# Substitutions in a minibinder against a DUF2290 domain-containing protein

The target was a DUF2290 domain-containing protein from Alphaproteobacteria, possibly a single domain of it.

Target sequence: MKERDFSKEIRNAWSLVDKKLEIGRSAICLNSLAIDAAVRDVFLSEESSYADIYRCALSRSSYNFILKDYSYFQFTWNSSDDWRLAFFPNPWLAGNQTALQSLEEWETMESEGILADEDVSALLDDMPYISAVPPIRFEYSRNQYKEIRHPCAHFHIGRHTENRWSSSLLIGPEAFVSLISSQYYATEWSALSRFSSEFSEYCIDEKFMEIVSNLKFCPDFSENEKRLFHFGKG

Starting binder: MKVEQYKKGDLLAVRIINGDKEDTIYYPKEDSFFLRLIAYQMIKEHLLDSDIEAVYLKEKNGKYHFKFKTKDGSKIKLEKVEVEEE

Structure prediction before any mutation:
Amino acid sequence: MKERDFSKEIRNAWSLVDKKLEIGRSAICLNSLAIDAAVRDVFLSEESSYADIYRCALSRSSYNFILKDYSYFQFTWNSSDDWRLAFFPNPWLAGNQTALQSLEEWETMESEGILADEDVSALLDDMPYISAVPPIRFEYSRNQYKEIRHPCAHFHIGRHTENRWSSSLLIGPEAFVSLISSQYYATEWSALSRFSSEFSEYCIDEKFMEIVSNLKFCPDFSENEKRLFHFGKG
Amino acid sequence: MKVEQYKKGDLLAVRIINGDKEDTIYYPKEDSFFLRLIAYQMIKEHLLDSDIEAVYLKEKNGKYHFKFKTKDGSKIKLEKVEVEEE
Repeated sequence: MKERDFSKEIRNAWSLVDKKLEIGRSAICLNSLAIDAAVRDVFLSEESSYADIYRCALSRSSYNFILKDYSYFQFTWNSSDDWRLAFFPNPWLAGNQTALQSLEEWETMESEGILADEDVSALLDDMPYISAVPPIRFEYSRNQYKEIRHPCAHFHIGRHTENRWSSSLLIGPEAFVSLISSQYYATEWSALSRFSSEFSEYCIDEKFMEIVSNLKFCPDFSENEKRLFHFGKG
Repeated sequence: MKVEQYKKGDLLAVRIINGDKEDTIYYPKEDSFFLRLIAYQMIKEHLLDSDIEAVYLKEKNGKYHFKFKTKDGSKIKLEKVEVEEE
């Protein structure tokens, strides 16, 4: 897709998470994100834990937008034939309502002067590192395409970089954020769905079906790849 | 050990120099409790071989100051250099 259209999808994705789902915290970049070498090097290092990767980008504000649980998205457009989408969940808070409640209680106690400085500086060290939600990336690159072994469009699910879940579809920022939100923010999604809504002019399921219906097929998707498992649409 | 603080666009940068080791941690201008917890954890990891027991973040006049406490309870004053970029 053109860079202008990619940026428009980022803005639409932010509007969905901020205005409709009300899970957004702030947006820093509503265009293609430039990933600096330090963030990329930490990501590629075999010595990096997921916490190292998550904190490196977070502390550098190297993300497009961040959610209320401090999970964040990155979107990078390199060309019409090469772009990358990523979701980096907070390994302490994402999918962990108990941890979110604890954080809010600690913030209140600190604001009331109940916690000593030593106690505050150690709070995260004692918080369970559960990593309940996996990081998820989508990559599209025609230049890196190798039939079956390196699908032209694919997802990576989890920290390991060697898994590739092929896609017959070109996924943009709006569809990607909709997919992640529907799976990992299901409570907020359900509040806007046809099943859960008693009265609404807005139905998030119908919007998502419209987004999916407009997705283009990956230009390099062979007959052999069609006969294997892949993400697609009906 | 030296601690330098400077602005880089909308970010506060905190550079920590401890012997041969050096790293920089960036903060948005927006203060956040969780981001402070992250910063404490990252800074303490750079100081693992030191006598440092705790790290404090204190705000004065819109600027962040890191203060360190040793295991014997004394507080360390660090050389601070404030340089404004852009």

All structures and binding outcomes here were computed predictions, not measurements.

## Mutant 1

I'd call serine 32 to asparagine a predicted winner for binding. In a binder loop just before the first helix, Ser32 had hydrogen-bonded to target Tyr70. Asn32 kept that bond and also rested against the tyrosine, so its larger amide probably offered a better fit. This mutant became the incumbent.

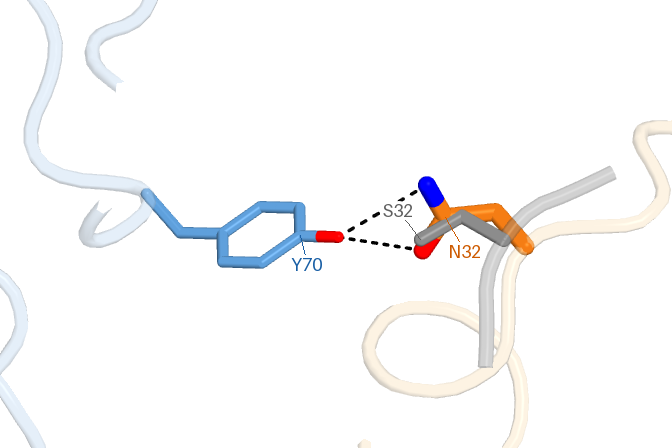
Serine 32 to asparagine beside target Tyr70, with the old side chain gray, the new one orange and the target blue. Each close-up shows one of several predicted models, with close polar atoms joined by dashes; only those that persist from model to model count as bonds in the text.

## Mutant 2

Tyrosine 26 to lysine with isoleucine 38 to valine underperformed the incumbent in predicted binding. On the binder's third strand, Tyr26 had lain against target Arg60, whereas Lys26 only grazed target Ser59. In the first helix, the shorter Val38 kept target Arg55 and Leu58 but no longer reached Trp92 or Leu124. Either loss could have mattered, and neither substitution was kept.

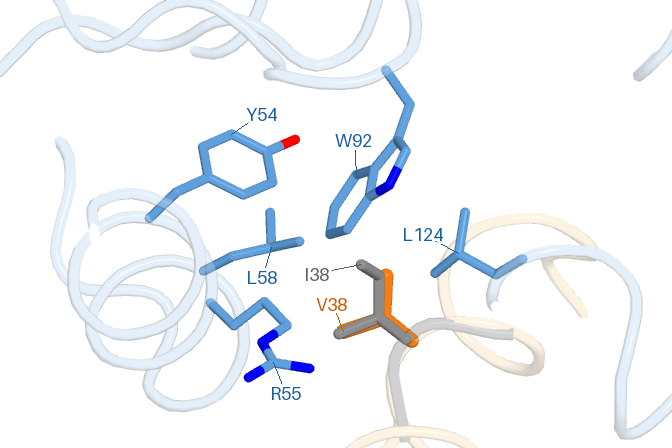
Isoleucine 38 to valine, with target Tyr54, Arg55, Leu58, Trp92 and Leu124.

## Mutant 3

With leucine 35 to glutamine, glutamate 45 to aspartate and lysine 58 to glutamate, the binder was predicted to grip better. In the first helix, Leu35 had simply touched target Leu58. Gln35 kept that contact and added hydrogen bonds to the Leu58 backbone and to target Ser61 and Tyr63, which a hydrocarbon side chain cannot do. The binder's third strand also engaged target Arg60, through an Asp23 salt bridge and a Thr24 backbone hydrogen bond.

Asp45, further along the helix, lost a salt bridge to target Arg55 but escaped the like charge of target Asp52. Glu58, on the fourth strand, gave up a salt bridge to target Asp117, and Asn32 lost its hydrogen bond. All three substitutions entered the incumbent, their separate contributions unresolved.

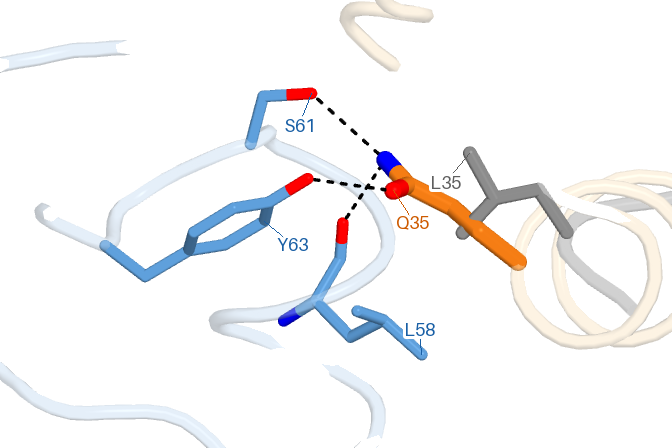
Leucine 35 to glutamine, with target Leu58, Ser61 and Tyr63.

## Mutant 4

For asparagine 32 to serine with glutamine 35 to leucine, predicted affinity declined from the incumbent's. Ser32 hydrogen-bonded to target Tyr70, but Leu35 lost all of the glutamine's hydrogen bonds, and binder Asp23 and Thr24 let go of target Arg60. This suggested that the polar network was valuable, although the paired reversions could not be separated. The incumbent stayed.

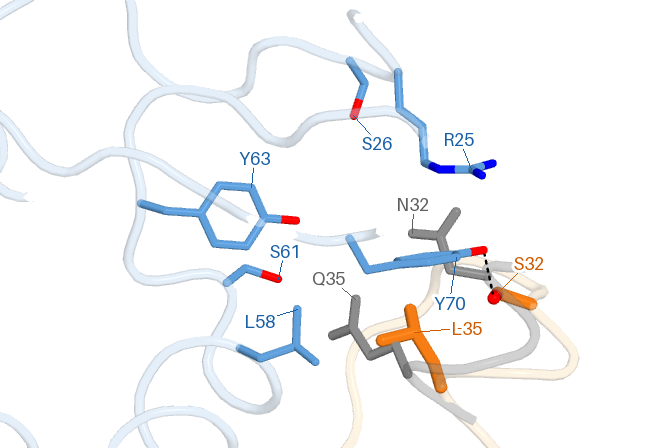
Glutamine 35 to leucine and asparagine 32 to serine, with target Arg25, Ser26, Leu58, Ser61, Tyr63 and Tyr70.

## Mutant 5

The glutamate 58 to lysine form was predicted to grip less tightly. Glu58 had no steady partner, and Lys58 only brushed target Asp117. Binder Leu37 and Ala54 lost contacts while other residues gained some, leaving no clear explanation. Still, this lone substitution showed that the predictions preferred glutamate here, and Glu58 was retained.

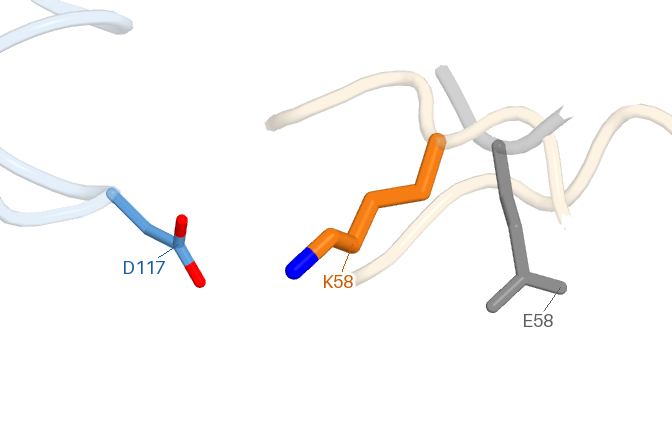
Glutamate 58 to lysine, with target Asp117.

## Mutant 6

I'd call isoleucine 38 to valine with tyrosine 40 to isoleucine a winner in predicted binding. Both sat in the first helix. Val38 lost target Trp92 but held Arg55, Leu58 and, this time, Leu124. Ile40 kept target Ser121 and lost Val120, while binder Gln41 gained a hydrogen bond to target Asp125.

Smaller side chains may have let the helix settle more comfortably. Because Val38 had also appeared in the unsuccessful second mutant, its effect could not be judged alone. Both substitutions joined the incumbent.

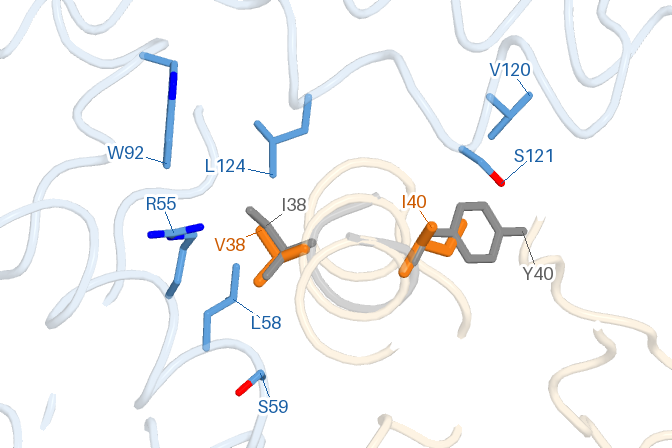
Isoleucine 38 to valine and tyrosine 40 to isoleucine, with target Arg55, Leu58, Ser59, Trp92, Val120, Ser121 and Leu124.

## Mutant 7

Tyrosine 26 to lysine with histidine 46 to phenylalanine fell short of the incumbent in predicted binding. Lys26 preserved the tyrosine's backbone hydrogen bonds to target Ser59 and Ser61 and its contact with Arg60. Position 46, in the first helix, had no steady partner either way. The contacts did not explain the decline, though a positive charge beside an arginine was a plausible liability. Both substitutions were dropped.

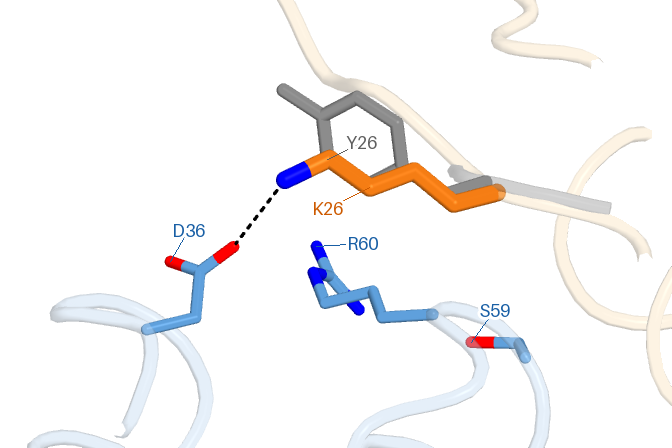
Tyrosine 26 to lysine, with target Asp36, Ser59 and Arg60.

## Mutant 8

With tyrosine 26 to lysine, asparagine 32 to serine and glutamine 35 to histidine, the modelled grip was far worse. Lys26 lost the backbone bonds and sat near the like charge of target Arg60. Ser32 hardly reached target Tyr70. His35 leaned on target Leu58 and Tyr70 without the glutamine's hydrogen bonds, perhaps because a rigid ring could not reproduce their geometry. The incumbent stood.

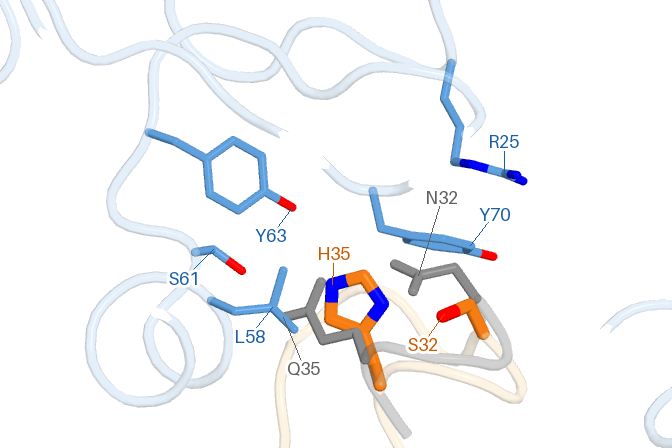
Glutamine 35 to histidine and asparagine 32 to serine, with target Arg25, Leu58, Ser61, Tyr63 and Tyr70.

## Mutant 9

For threonine 24 to valine with glutamate 86 to aspartate, predicted affinity was about level with the incumbent's. Val24, similar in shape to threonine but lacking its hydroxyl, lost the backbone hydrogen bond to target Arg60 and scarcely touched it. The binder's terminal residue 86 made no steady contact in either form. That hydrogen bond therefore seemed dispensable here, but neither substitution was adopted.

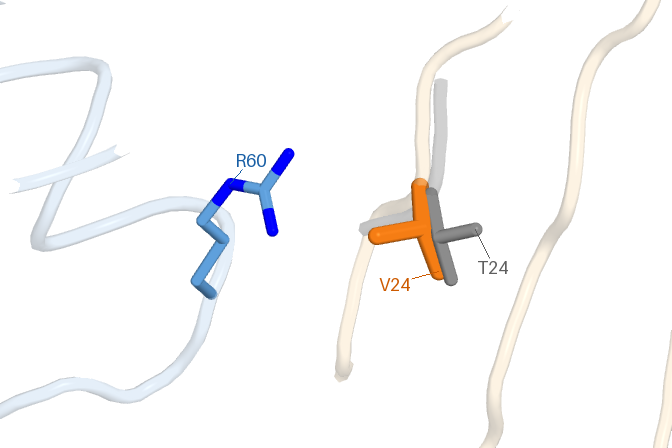
Threonine 24 to valine, with target Arg60.

## Mutant 10

The form carrying asparagine 18 to lysine, threonine 24 to valine and serine 74 to lysine was predicted to grip far less tightly. Positions 18, on the second strand, and 74, in a loop, had no steady target contact before or after. Val24 again lost its bond, and now binder Leu11, Asp23 and Ile25 also lost their holds on target Ser61, Arg60 and Ser59, respectively. Since Val24 had been tolerated before, the added positive charges may have contributed indirectly. The mutant was discarded.

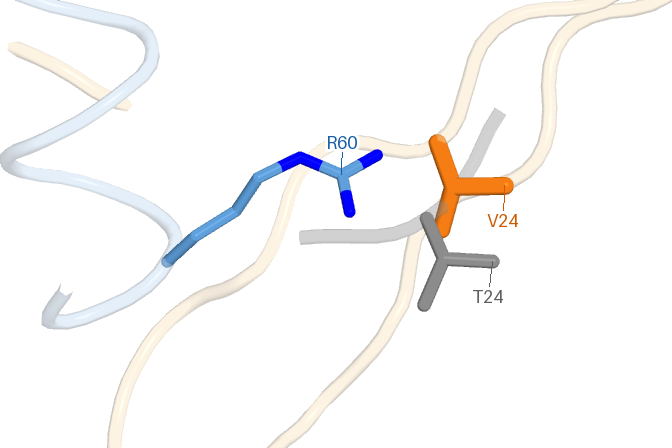
Threonine 24 to valine, with target Arg60.

## Mutant 11

I'd call aspartate 23 to glutamine, phenylalanine 33 to lysine and valine 38 to threonine a heavy loser in predicted binding. No reliable pose emerged, so only the old contacts could guide interpretation. Phe33, early in the first helix, had nestled against target Leu103, Trp106 and Glu107, and Val38 against a largely nonpolar patch. Making both more polar probably hurt, as might removing the charge that paired with target Arg60. Nothing was kept.

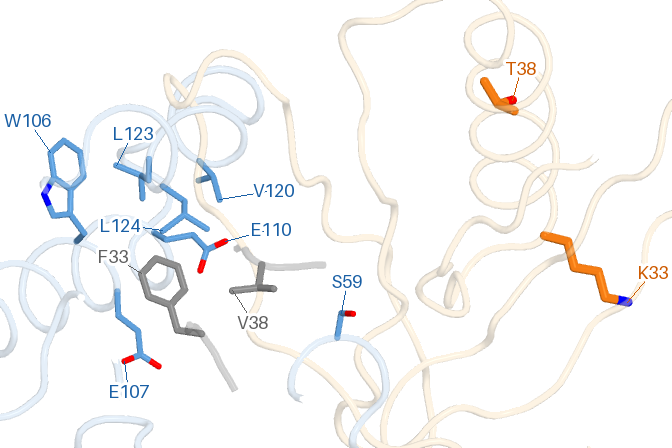
Phenylalanine 33 to lysine and valine 38 to threonine, with the mutant laid onto the earlier design's pose beside target Ser59, Trp106, Glu107, Glu110, Val120, Leu123 and Leu124.

## Mutant 12

Glutamate 30 to tyrosine, phenylalanine 33 to isoleucine and lysine 44 to arginine greatly underperformed the incumbent in predicted binding, again without a trustworthy pose. Glu30, in a loop, had only skimmed target Ser26. Lys44, in the first helix, had bonded to the backbone of target Ser121 and formed a salt bridge with Asp125. Arginine kept the charge and isoleucine the hydrophobicity, so shape may have mattered at either site. The incumbent remained.

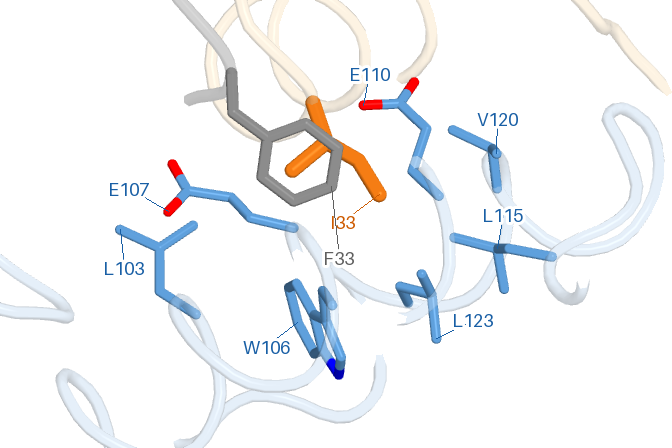
Phenylalanine 33 to isoleucine, with target Leu103, Trp106, Glu107, Glu110, Leu115, Val120 and Leu123.

## Mutant 13

With tyrosine 26 to tryptophan, phenylalanine 33 to leucine and glutamate 53 to glycine, the predicted grip was much worse. Trp26 kept target Ser59 and Arg60 but lost the bonds to Ser61. Leu33 touched the same residues as phenylalanine, though neighboring Phe34 lost target Leu124 and Met127. Gly53 removed both a contact and a charge repulsion with target Glu118, and may have loosened the fourth strand, since glycine generally suits strands poorly. None was carried forward.

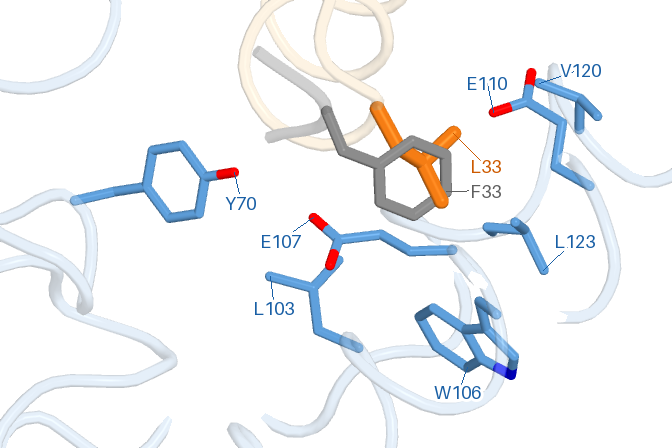
Phenylalanine 33 to leucine, with target Tyr70, Leu103, Trp106, Glu107, Glu110, Val120 and Leu123.

## Mutant 14

For leucine 37 to methionine, glutamate 53 to lysine and alanine 54 to leucine, predicted affinity dropped steeply. In the first helix, Met37 reached target Leu124 as well as Leu123. On the fourth strand, Lys53 lost touch with target Glu118 rather than pairing with it, and Leu54 kept Glu118 but lost Asp117. Binder Lys44 lost its salt bridge, and Val55 its backbone bond to target Ser121. Added bulk may have pushed this edge apart, and the mutant was set aside.

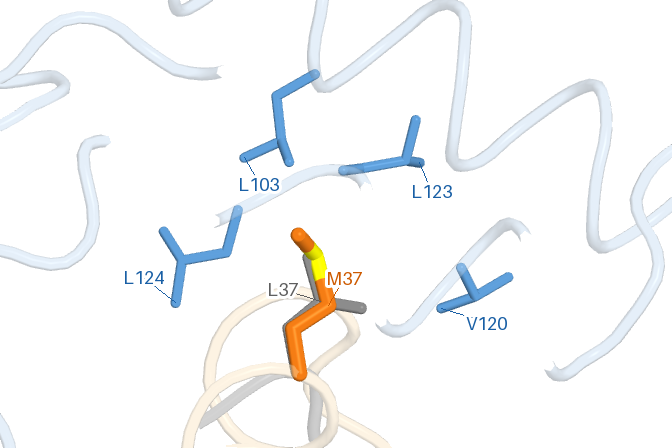
Leucine 37 to methionine, with target Leu103, Val120, Leu123 and Leu124.

## Mutant 15

The form with threonine 24 to valine and glutamate 58 to lysine was predicted to grip much less tightly. Unlike the glutamate, Lys58 formed a salt bridge with target Asp117. However, Val24 lost its hydrogen bond, and binder Leu11, Asp23 and Ile25 lost their previous contacts with target Ser59 to Ser61. Earlier results made the lysine the likelier cause. The incumbent was unchanged.

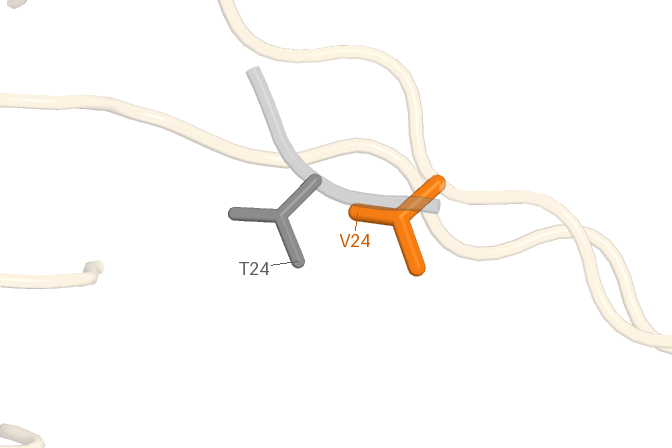
Threonine 24 to valine, with no target residue close enough to be drawn.

## Mutant 16

I'd call glutamate 58 to lysine, made alone on this incumbent, a loser by a wide predicted margin. Lys58 again paired with target Asp117, yet binder Asp23 and Thr24 released target Arg60, and Leu11 left target Ser61. The lysine may have favored a less suitable seating of the binder, although those losses had not appeared in mutant 5. A new salt bridge was evidently no guarantee of improvement, and Glu58 stayed.

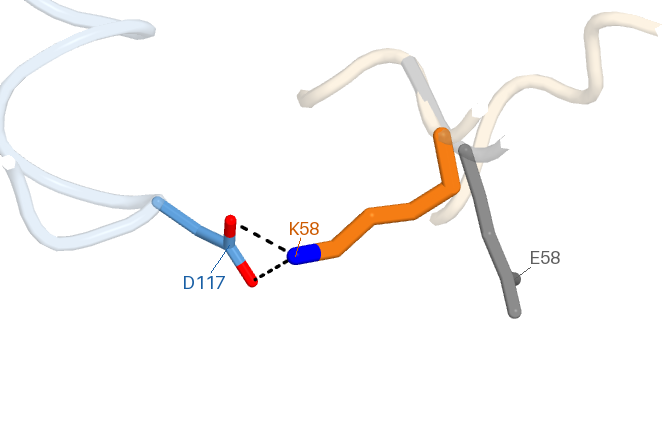
Glutamate 58 to lysine, with target Asp117 and the old binder laid onto the new pose.

## Mutant 17

Tyrosine 26 to tryptophan, phenylalanine 33 to alanine and lysine 44 to arginine fell far below the incumbent in predicted binding, and no dependable pose was found. Alanine's methyl group could hardly have replaced the ring against target Leu103 and Trp106. The other substitutions may also have disturbed bonds to target Ser61 and Ser121, so the blame could not be assigned. The incumbent was retained.

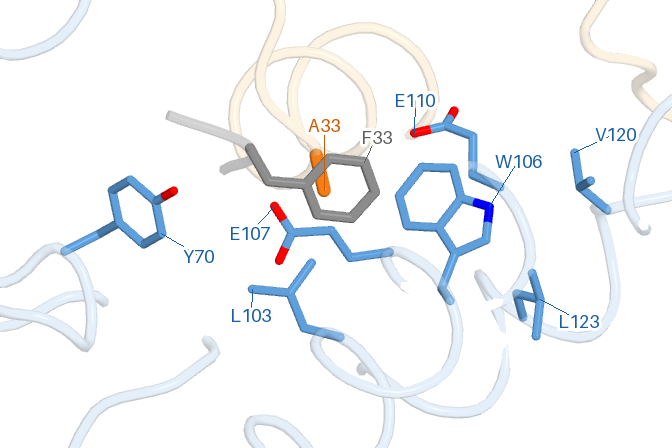
Phenylalanine 33 to alanine, with target Tyr70, Leu103, Trp106, Glu107, Glu110, Val120 and Leu123.

## The final design and what the target favored

Mutant 6 was the best overall, carrying Asn32, Gln35, Val38, Ile40, Asp45 and Glu58. Its interface was confidently modelled, and its predicted binding was far better than the starting binder's.

Final binder: MKVEQYKKGDLLAVRIINGDKEDTIYYPKEDNFFQRLVAIQMIKDHLLDSDIEAVYLEEKNGKYHFKFKTKDGSKIKLEKVEVEEE

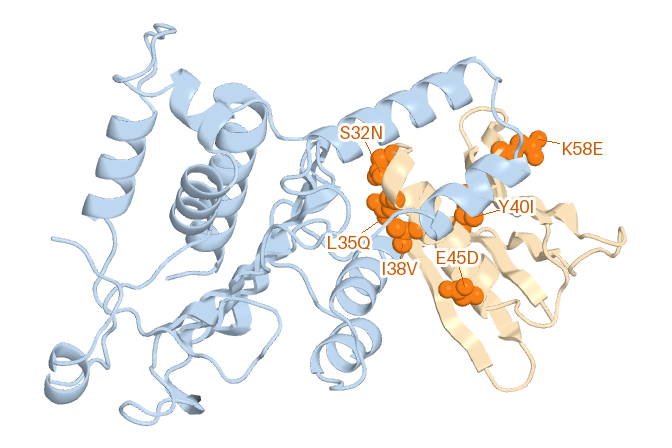
The whole final complex, with the target pale blue, the binder pale orange and side chains that differ from the start as orange spheres.

The predictions favored a first helix with a hydrophobic center. Binder Phe33 lay against target Leu103 and Trp106, while Phe34, never substituted, contacted a broad pocket including target Tyr70, Trp92 and Leu124. Leu37 and the compact pair Val38 and Ile40 completed this face. Every mutant replacing Phe33 fared far worse, although each carried other substitutions.

Around that center, the predictions favored well-placed polar groups: binder Asn32 against target Tyr70, Gln35 bonding to target Leu58, Ser61 and Tyr63, Arg36 pairing with target Glu110, and Gln41 and Lys44 reaching target Asp125. At one edge, acidic Asp23 and aromatic Tyr26 met target Ser59 to Ser61. At the other, small Ala54 and positive Lys69 met target Asp117 and Glu118.

The clearest thing to avoid was lysine in place of binder Glu58, which lowered predicted binding even when it made a salt bridge. Less directly, the predictions discouraged lysine or tryptophan at binder position 26, losing the ring at 33 or the amide at 35, and adding bulk at 54.